The starting design is a 63-residue minibinder, with three strands and a helix, set against an NAD(P)H-dependent oxidoreductase from Heyndrickxia. Every structure and binding outcome here is computed, not measured.

Target sequence: MSKVLVVKAHPFSEEYSRTMKVTNVFLKSYREHHPDDEIEEINLYDITIPEIDRDLLEAWNKLKQKVPFYSLSIEQQHKVTLFDSFTASFLEKDKVVIANPLWNLSVPTRLKAWIDTITVAGKTFKYTDQGSVGLVEGKKSTAHSIKRKCLQRQ

Starting binder: MKKKIQILRIQRDGEDKMFIIFEYPAEMSAERKANIILRHLRLVIKEMGGKITVEIIFEIEVN

Predicted structure:
């Protein structure tokens, strides 16, 4: 039994997004092959996700200087708490599924913001082997061919 | 223009850790694609240790 976080980064449903359609087909197959796994889905366009901004940077500097948390402004307290909640959610999961639609040939802005919440030194760098799962069924390419394409072109 | 959608399977020491459903223009250079994928993997690769493997397990072309 694995805990899986699914991160969707698209405001549209699968009727209007090919990436979301492929994602949902993948997840259906995954659930059929891993019926005991716990799957949590979030869509970054349905929730409030903090960005690293002036409030957060000031709050973190004050906390580093031992300023008490409850003496921060209400907005700063909220942003720190929300940011930490995303970090904690990621750390309790065994696997992550990321749906990355293409906007401006890059990662959507909110997906980048989510990535920032999980790139915390000393917390996300100790991801442990909490479980394992077999391969979800689908069409495949050979591992050697795919590996060569990705690595050789770097 | 034509686009492709791939599902990438990322493992550490043979254990599944990440799947990426990635949409990109079919004419995107392999270098550009690899750079975008590595942006997602940067923290996992550096901080997980062990042998990281990446496999394309599904691909379609769409309009």

The binder's second strand pairs with a target strand, with Lys17, Phe19, Ile21 and Glu23 making backbone hydrogen bonds along the target's Val96, Ile98 and Asn100. The binder's Ile5, Ile7, Phe19 and Ile21 rest on the target helix carrying Arg18, Val22 and Phe26. From the binder's own helix, Arg32, His40 and Leu43 reach target loops at Leu105, Val107 and Thr119.

## Mutant 1: I7L, E15W, D16W

The predicted effect of I7L, E15W and D16W is strongly unfavorable for binding. Leu7 keeps the target's Phe26 but loses Val22, as does the binder's Ile21 in the shifted pose. Trp16 trades the target's Lys95 for Phe90 and Asp94, while Trp15 only grazes Asp94. The new rings may not repay the thinner packing on the target helix.

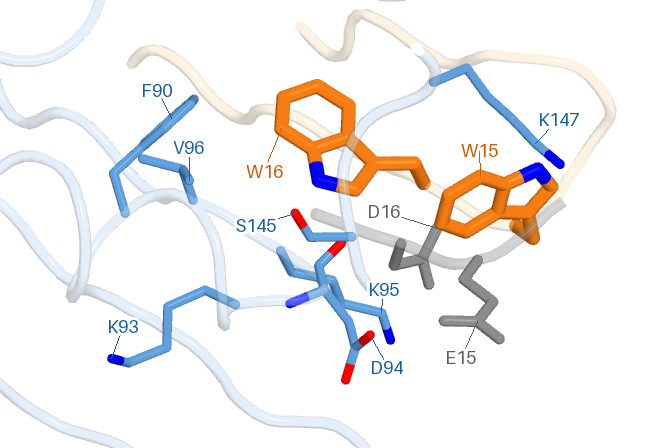
D16W and E15W near target Phe90, Asp94 and Lys95, with old side chains gray, new ones orange and target residues blue. The close-ups each come from a single predicted structure, whose polar contacts are dashed; the text follows the consensus of the predictions, so the two can differ.

## Mutant 2: R32P, L38S, F58R

Between the starting design and the R32P, L38S, F58R mutant, neither is predicted to bind better. Pro32 loses the arginine's hydrogen bond to the target's Leu105 backbone, Ser38 gives up a marginal contact, and Arg58 leaves target Val22. The binder resettles, with Ile37 and Val44 reaching the target's Val107 and Thr119, which may compensate.

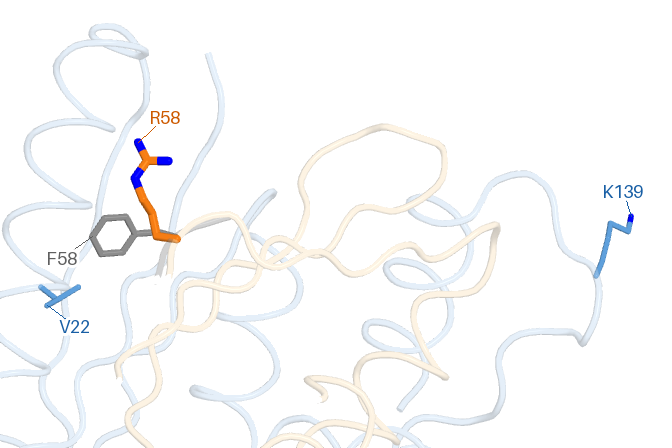
F58R, with target Val22 and Lys139.

## Mutant 3: F19I, H40Y

Here the mutations are F19I and H40Y, and the result is a looser predicted binder than the current lead, still the starting design. Ile19 retains the strand pairing and the target's Phe26 and Val97. Tyr40 still hydrogen-bonds to target Asn100, but moves its packing from Val107 to Ile115. Isoleucine may fill the ring's space less well, though the contacts show no clear cause.

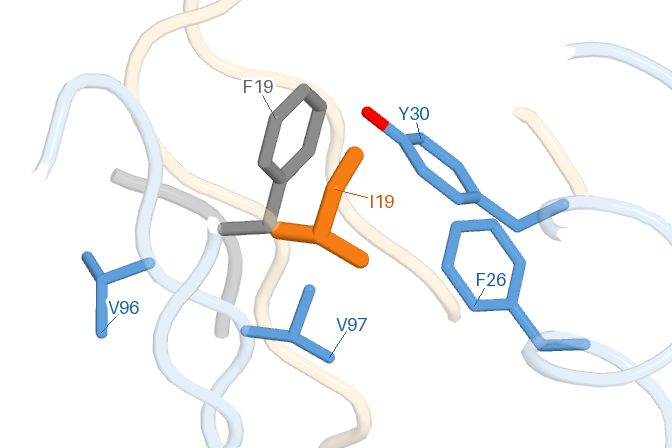
F19I, with target Phe26, Tyr30 and Val97.

## Mutant 4: K17L, A34K

Incorporating K17L and A34K is expected to leave affinity about the same. Binder position 17 holds the target's Val96 through its backbone, which leucine can do as well as lysine. On the binder's helix, Lys34 gives up only a glancing contact with target Cys150. Neither side chain seems to contribute much.

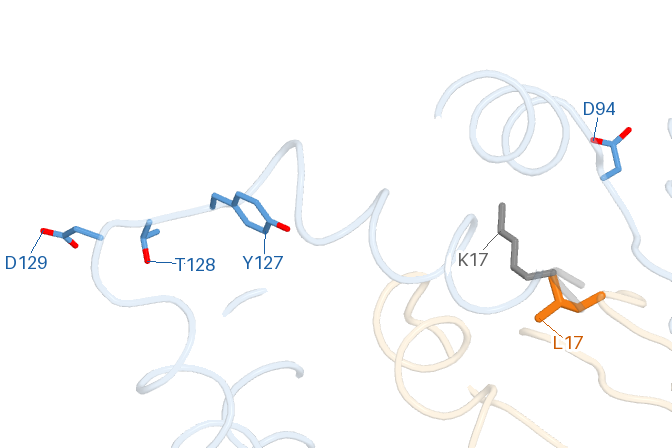
K17L, with target Asp94, Tyr127 and Asp129.

## Mutant 5: I21L, V62Q

The computed effect of I21L with V62Q is unfavorable for binding. Leu21 keeps the strand pairing and the target's Val22 and Thr23, and adds Phe26. Gln62 still lies against target Arg18. The contacts don't explain the loss, although moving the branch point of side chain 21 could disturb a close fit, and the pose does shift.

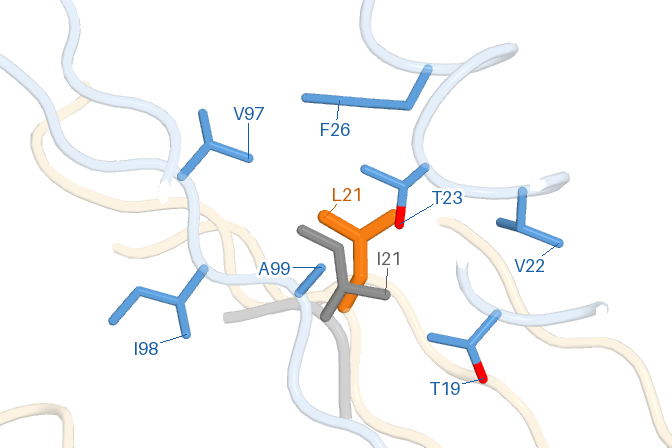
I21L, with target Val22, Thr23 and Phe26.

## Mutant 6: K3W, E47S

Of the current lead and the K3W, E47S mutant, the better predicted binder is the mutant. Neither original residue has a lasting contact. Now Trp3 lies on the target's Leu102, while Ser47, on the binder's helix, hydrogen-bonds to the backbone of target Thr124, packs against Phe125 and makes main-chain bonds with Leu135 and Val136. A small polar residue plausibly lets the helix approach this loop, though either mutation could supply the gain. Both are carried forward.

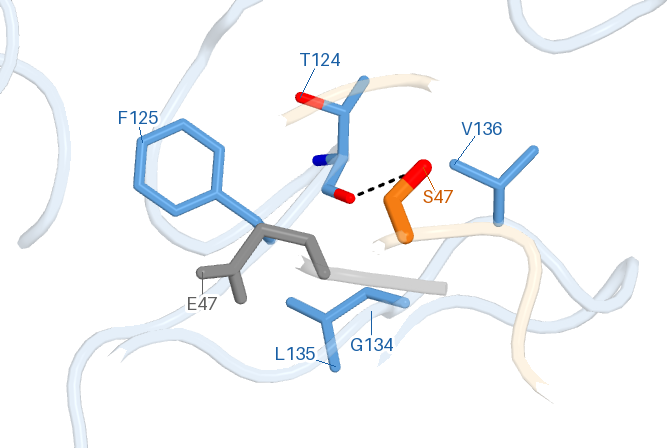
E47S, with target Thr124, Phe125, Leu135 and Val136.

## Mutant 7: F19V, I20N

With F19V and I20N, the modelled binder is much looser than the current lead. Val19 still reaches the target's Phe26 and Val97, and Asn20 adds hydrogen bonds to target Ile98 and Asn100. But the binder's Ile7 comes off target Phe26, and its Leu41 off target Ile98. Polar groups are costly to strip of water, so the new bonds may be poor payment for lost hydrophobic packing.

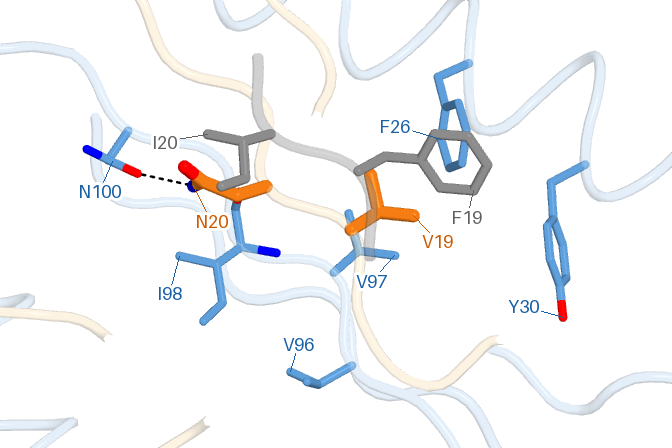
F19V and I20N, with target Phe26, Val97, Ile98 and Asn100.

## Mutant 8: W3F, I7L, I21G

Introducing W3F, I7L and I21G is predicted to reduce affinity. Phe3 loses the target's Leu102, and both Leu7 and Gly21 lose target Val22. Glycine preserves the backbone bonds to the target's Ile98 and Asn100, which suggests that strand pairing needs side-chain packing around it.

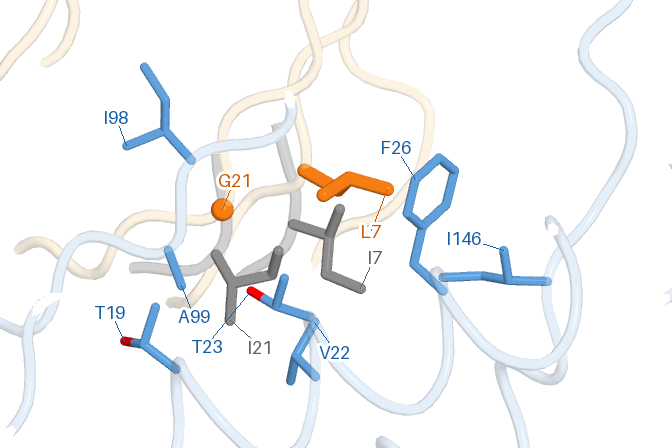
I21G and I7L, with target Val22, Thr23 and Phe26.

## Mutant 9: F19Y, K46Y, I60E

The modelled effect of F19Y, K46Y and I60E is neutral for binding. Tyr19 reproduces the phenylalanine's contacts, Tyr46 settles on the target's Ala143, and Glu60 forms a salt bridge with target Arg153. These additions bring no net benefit, perhaps because they are peripheral, and none is kept.

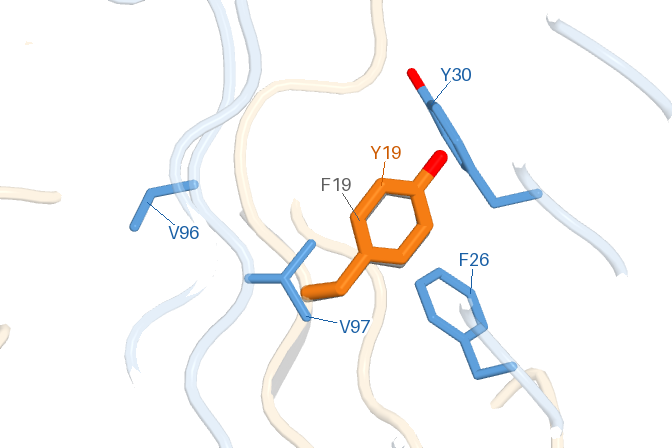
F19Y, with target Phe26, Tyr30 and Val97.

## Mutant 10: K17L, R32E, V62E

Set against the K17L, R32E, V62E mutant, the current lead is the better predicted binder. Leu17 keeps its backbone bond, and Glu32 loses only a faint contact with target Leu105. Glu62 stays against target Arg18 but forms no salt bridge, and the binder's Phe22 leaves target Leu102. Since K17L is tolerated in mutant 4, suspicion falls on the new carboxylates.

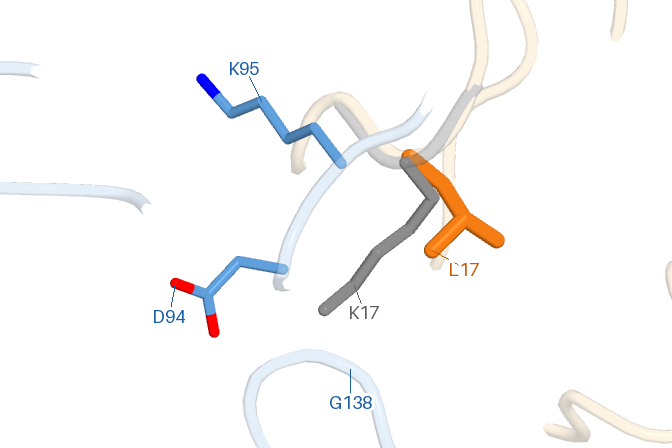
K17L, with target Asp94, Lys95 and Gly138.

## Mutant 11: I5F, I21L, I57N

The combination here is I5F, I21L and I57N, and it is computed to bind far more loosely than the current lead. Phe5 moves from the target's Arg18 to Thr19, Leu21 leaves target Val22 for Phe26 and Ala99, and position 57 stays out of contact. The binder's Leu41 also loses target Ile98 and Ile115. Reshaping the side chains on the target helix may push the binder out of its fit elsewhere.

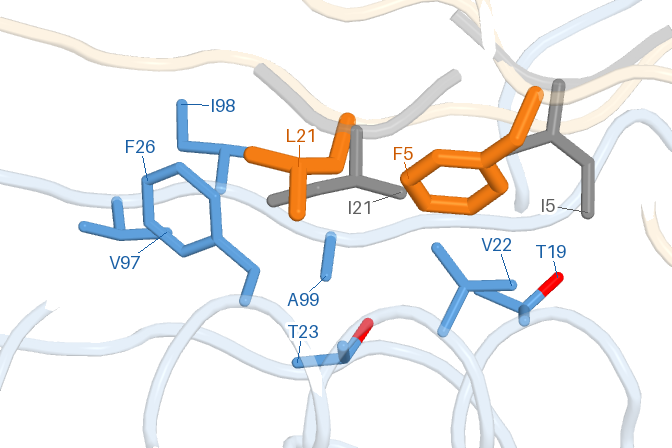
I21L and I5F, with target Thr19, Val22, Phe26 and Ala99.

## Mutant 12: F19Y, F22M, H40Y

Incorporating F19Y, F22M and H40Y is predicted to boost affinity. Tyr19 keeps the same partners, and Met22 moves from the target's Leu102 to Asn100. Tyr40 adds target Ile115 to Val107 and Lys112, while the binder's Ile37 also reaches Val107. Fuller packing along the binder's helix is a plausible reason, but H40Y is also in the poorer mutant 3, so the credit belongs to the set. All three enter the current lead.

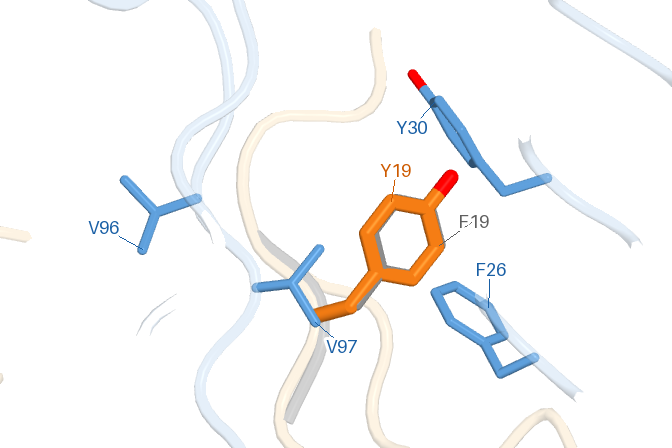
F19Y, with target Phe26, Tyr30, Val96 and Val97.

## Mutant 13: I20V, I21V, P25T

The expected effect of I20V, I21V and P25T is unfavorable for binding. Val20 remains marginal, Val21 exchanges the target's Thr23 and Phe26 for Val22, and Thr25 only brushes target Leu105, where proline sat firmly. The binder's helix also loses contacts with target Val107, Lys112 and Ile115. Trimming the pairing strand seems to unsettle the wider interface.

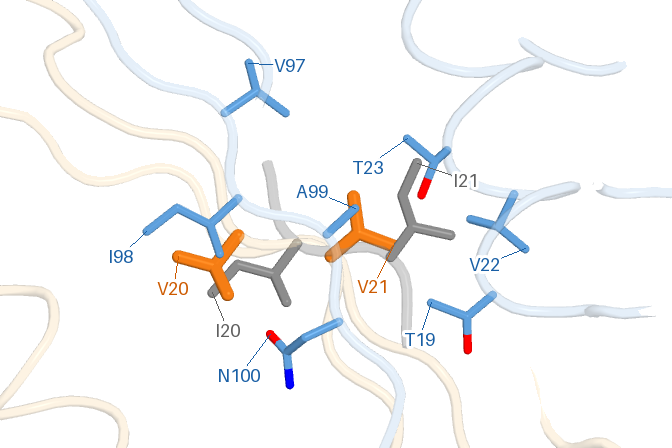
I21V and I20V, with target Val22, Thr23, Ile98 and Ala99.

## Mutant 14: W3K, M22L, Y40H

Neither the current lead nor the W3K, M22L, Y40H mutant is clearly the better binder in the prediction. Lys3 loses the target's Leu102, but Leu22 and His40 keep their predecessors' partners. The binder's Glu23 picks up Leu102 and a backbone bond to target Asn100, possibly compensating. Trp3 and Tyr40 therefore look replaceable in this setting, though both stay.

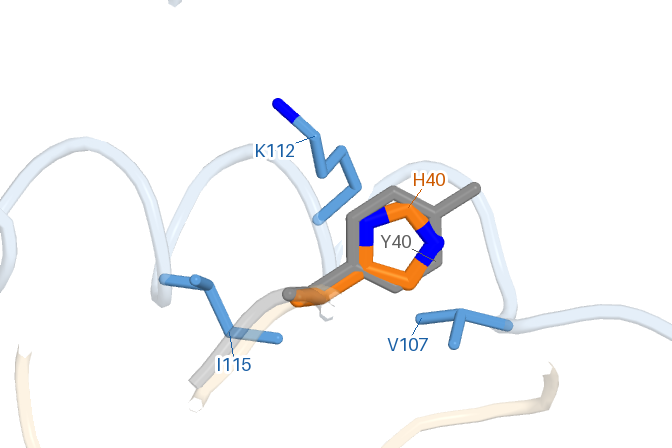
Y40H, with the old binder laid onto the new pose beside target Val107, Lys112 and Ile115.

## Mutant 15: I5H, R32E

I5H and R32E give a binder modelled to be about as tight as the current lead. His5 keeps the target's Arg18 and Val22 and adds Thr19, so a polar ring can apparently serve on this partly polar patch. Glu32 sheds only a weak contact with target Leu105. Its tolerance here points, indirectly, to V62E as the liability in mutant 10.

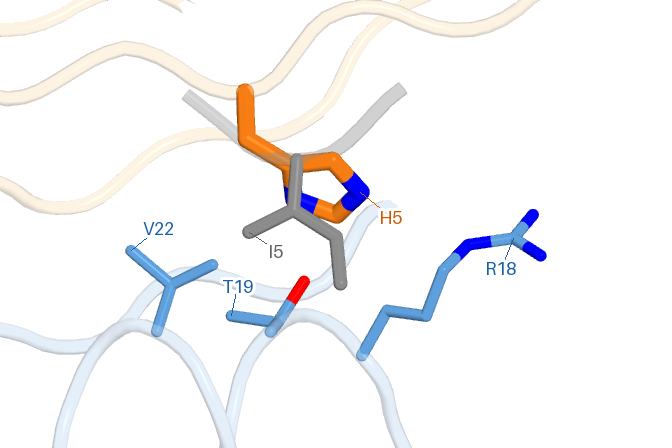
I5H, with target Arg18, Thr19 and Val22.

## Mutant 16: K46L, S47F, G49Q

Adding K46L, S47F and G49Q is expected to reduce affinity. Leu46 reaches the target's Thr142 and Ala143, Gln49 hydrogen-bonds to target Gly134, and Phe47 spreads across target Phe90, Phe125 and Val136. However, the serine's hydrogen bond to target Thr124 is gone, and the binder's Ile37 leaves target Val107. Bulk at this end of the helix may displace it even while touching more surface.

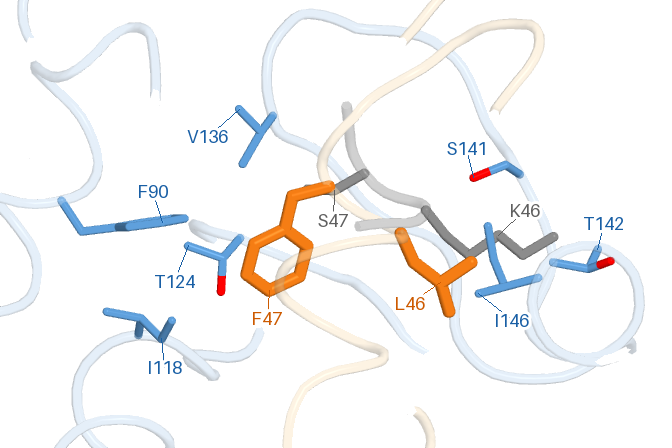
S47F and K46L, with target Phe90, Thr124, Val136 and Thr142.

## Mutant 17: I5Q, K17M, V44P

The predicted effect of I5Q, K17M and V44P is severely unfavorable for binding. Gln5 and Met17 preserve the earlier contacts. Pro44 keeps the target's Ile118 and Thr119 but loses Phe90. That is a modest change for so large a drop, and a likelier cause is that proline, lacking an amide hydrogen, distorts the binder's helix.

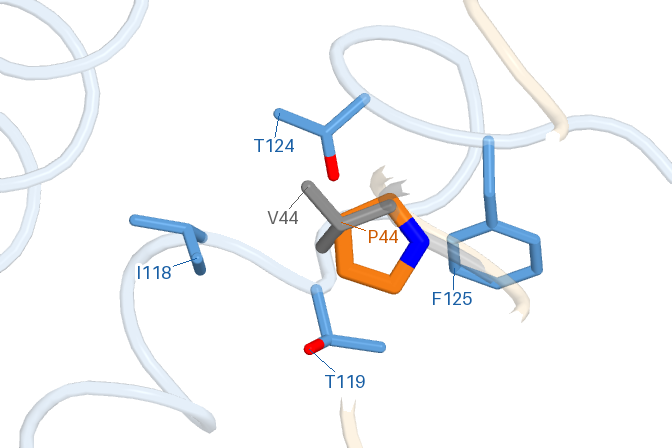
V44P, with the old binder laid onto the new pose beside target Ile118, Thr119 and Phe125.

## Mutant 18: Y19F, M22L, K33A

Compared with the current lead, the Y19F, M22L, K33A mutant is the better predicted binder. Phe19 holds the same partners, Leu22 packs on the target's Leu102 as well as Asn100, and Ala33 just grazes Leu102. The binder's Glu23 gains backbone bonds to both target residues, lengthening the strand pairing. That may explain the gain, though M22L is also in the neutral mutant 14 and cannot be credited alone. All three are carried forward.

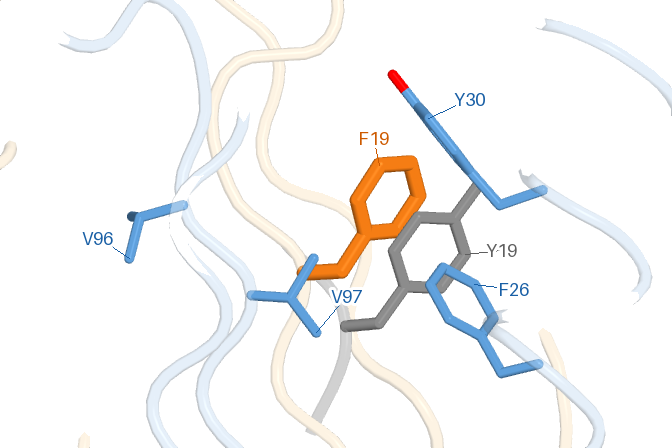
Y19F, with target Phe26, Tyr30 and Val97.

## Mutant 19: K17F, F19Y, K46F

With K17F, F19Y and K46F, the computed binding is looser than the current lead's. Phe17 still contributes only its backbone bond to target Val96, and Tyr19 keeps target Phe26 and Val97. Phe46 exchanges the lysine's light loop contacts for packing on target Gly134. The contacts offer no clear explanation.

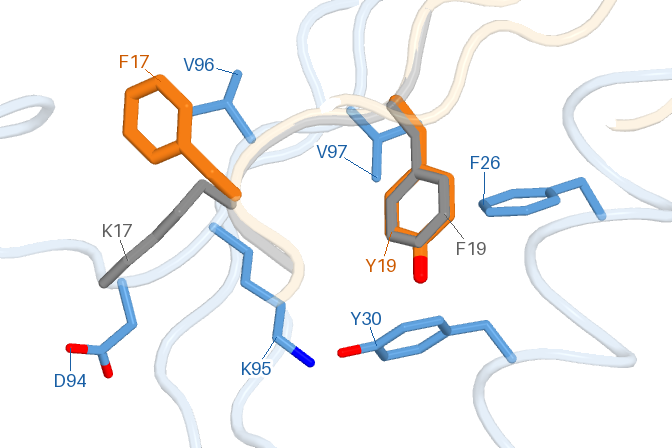
F19Y and K17F, with target Phe26, Lys95, Val96 and Val97.

## The resulting design and what the target wants

The best design is mutant 18, predicted to bind far better than the start. It carries K3W, F22L, K33A, H40Y and E47S.

Final binder: MKWKIQILRIQRDGEDKMFIILEYPAEMSAERAANIILRYLRLVIKSMGGKITVEIIFEIEVN

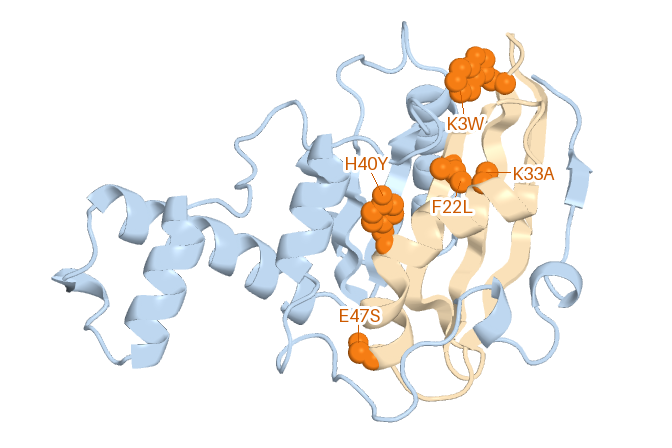
The final complex, with the target pale blue, the binder pale orange and side chains that differ from the start as orange spheres.

Because the mutations come in groups, preferences at single positions are inferences. The predictions favor a binder strand, residues 17 to 23, paired with the target from Val96 to Leu102 and backed by well-fitted hydrophobic side chains. That means an aromatic ring at 19, phenylalanine or in some settings tyrosine, against target Phe26 and Val97. It also means isoleucine at 7 and 21 on the target helix, leucine or methionine at 22 by target Asn100, and valine at 62 against target Arg18.

On the binder's helix, they favor tyrosine or histidine at 40 against target Val107 and Lys112, aliphatic residues at 37, 41 and 44, and a small hydrogen-bonding serine at 47 beside target Thr124. Binder positions 3 and 32 appear more forgiving, and 5 accepts histidine as well as isoleucine.

The predictions argue against shrinking binder residue 19, reshaping 21, making 62 polar, placing proline at 44 or crowding 47. Extra contacts at the margins seem to count for less than keeping the strand and helix seated together.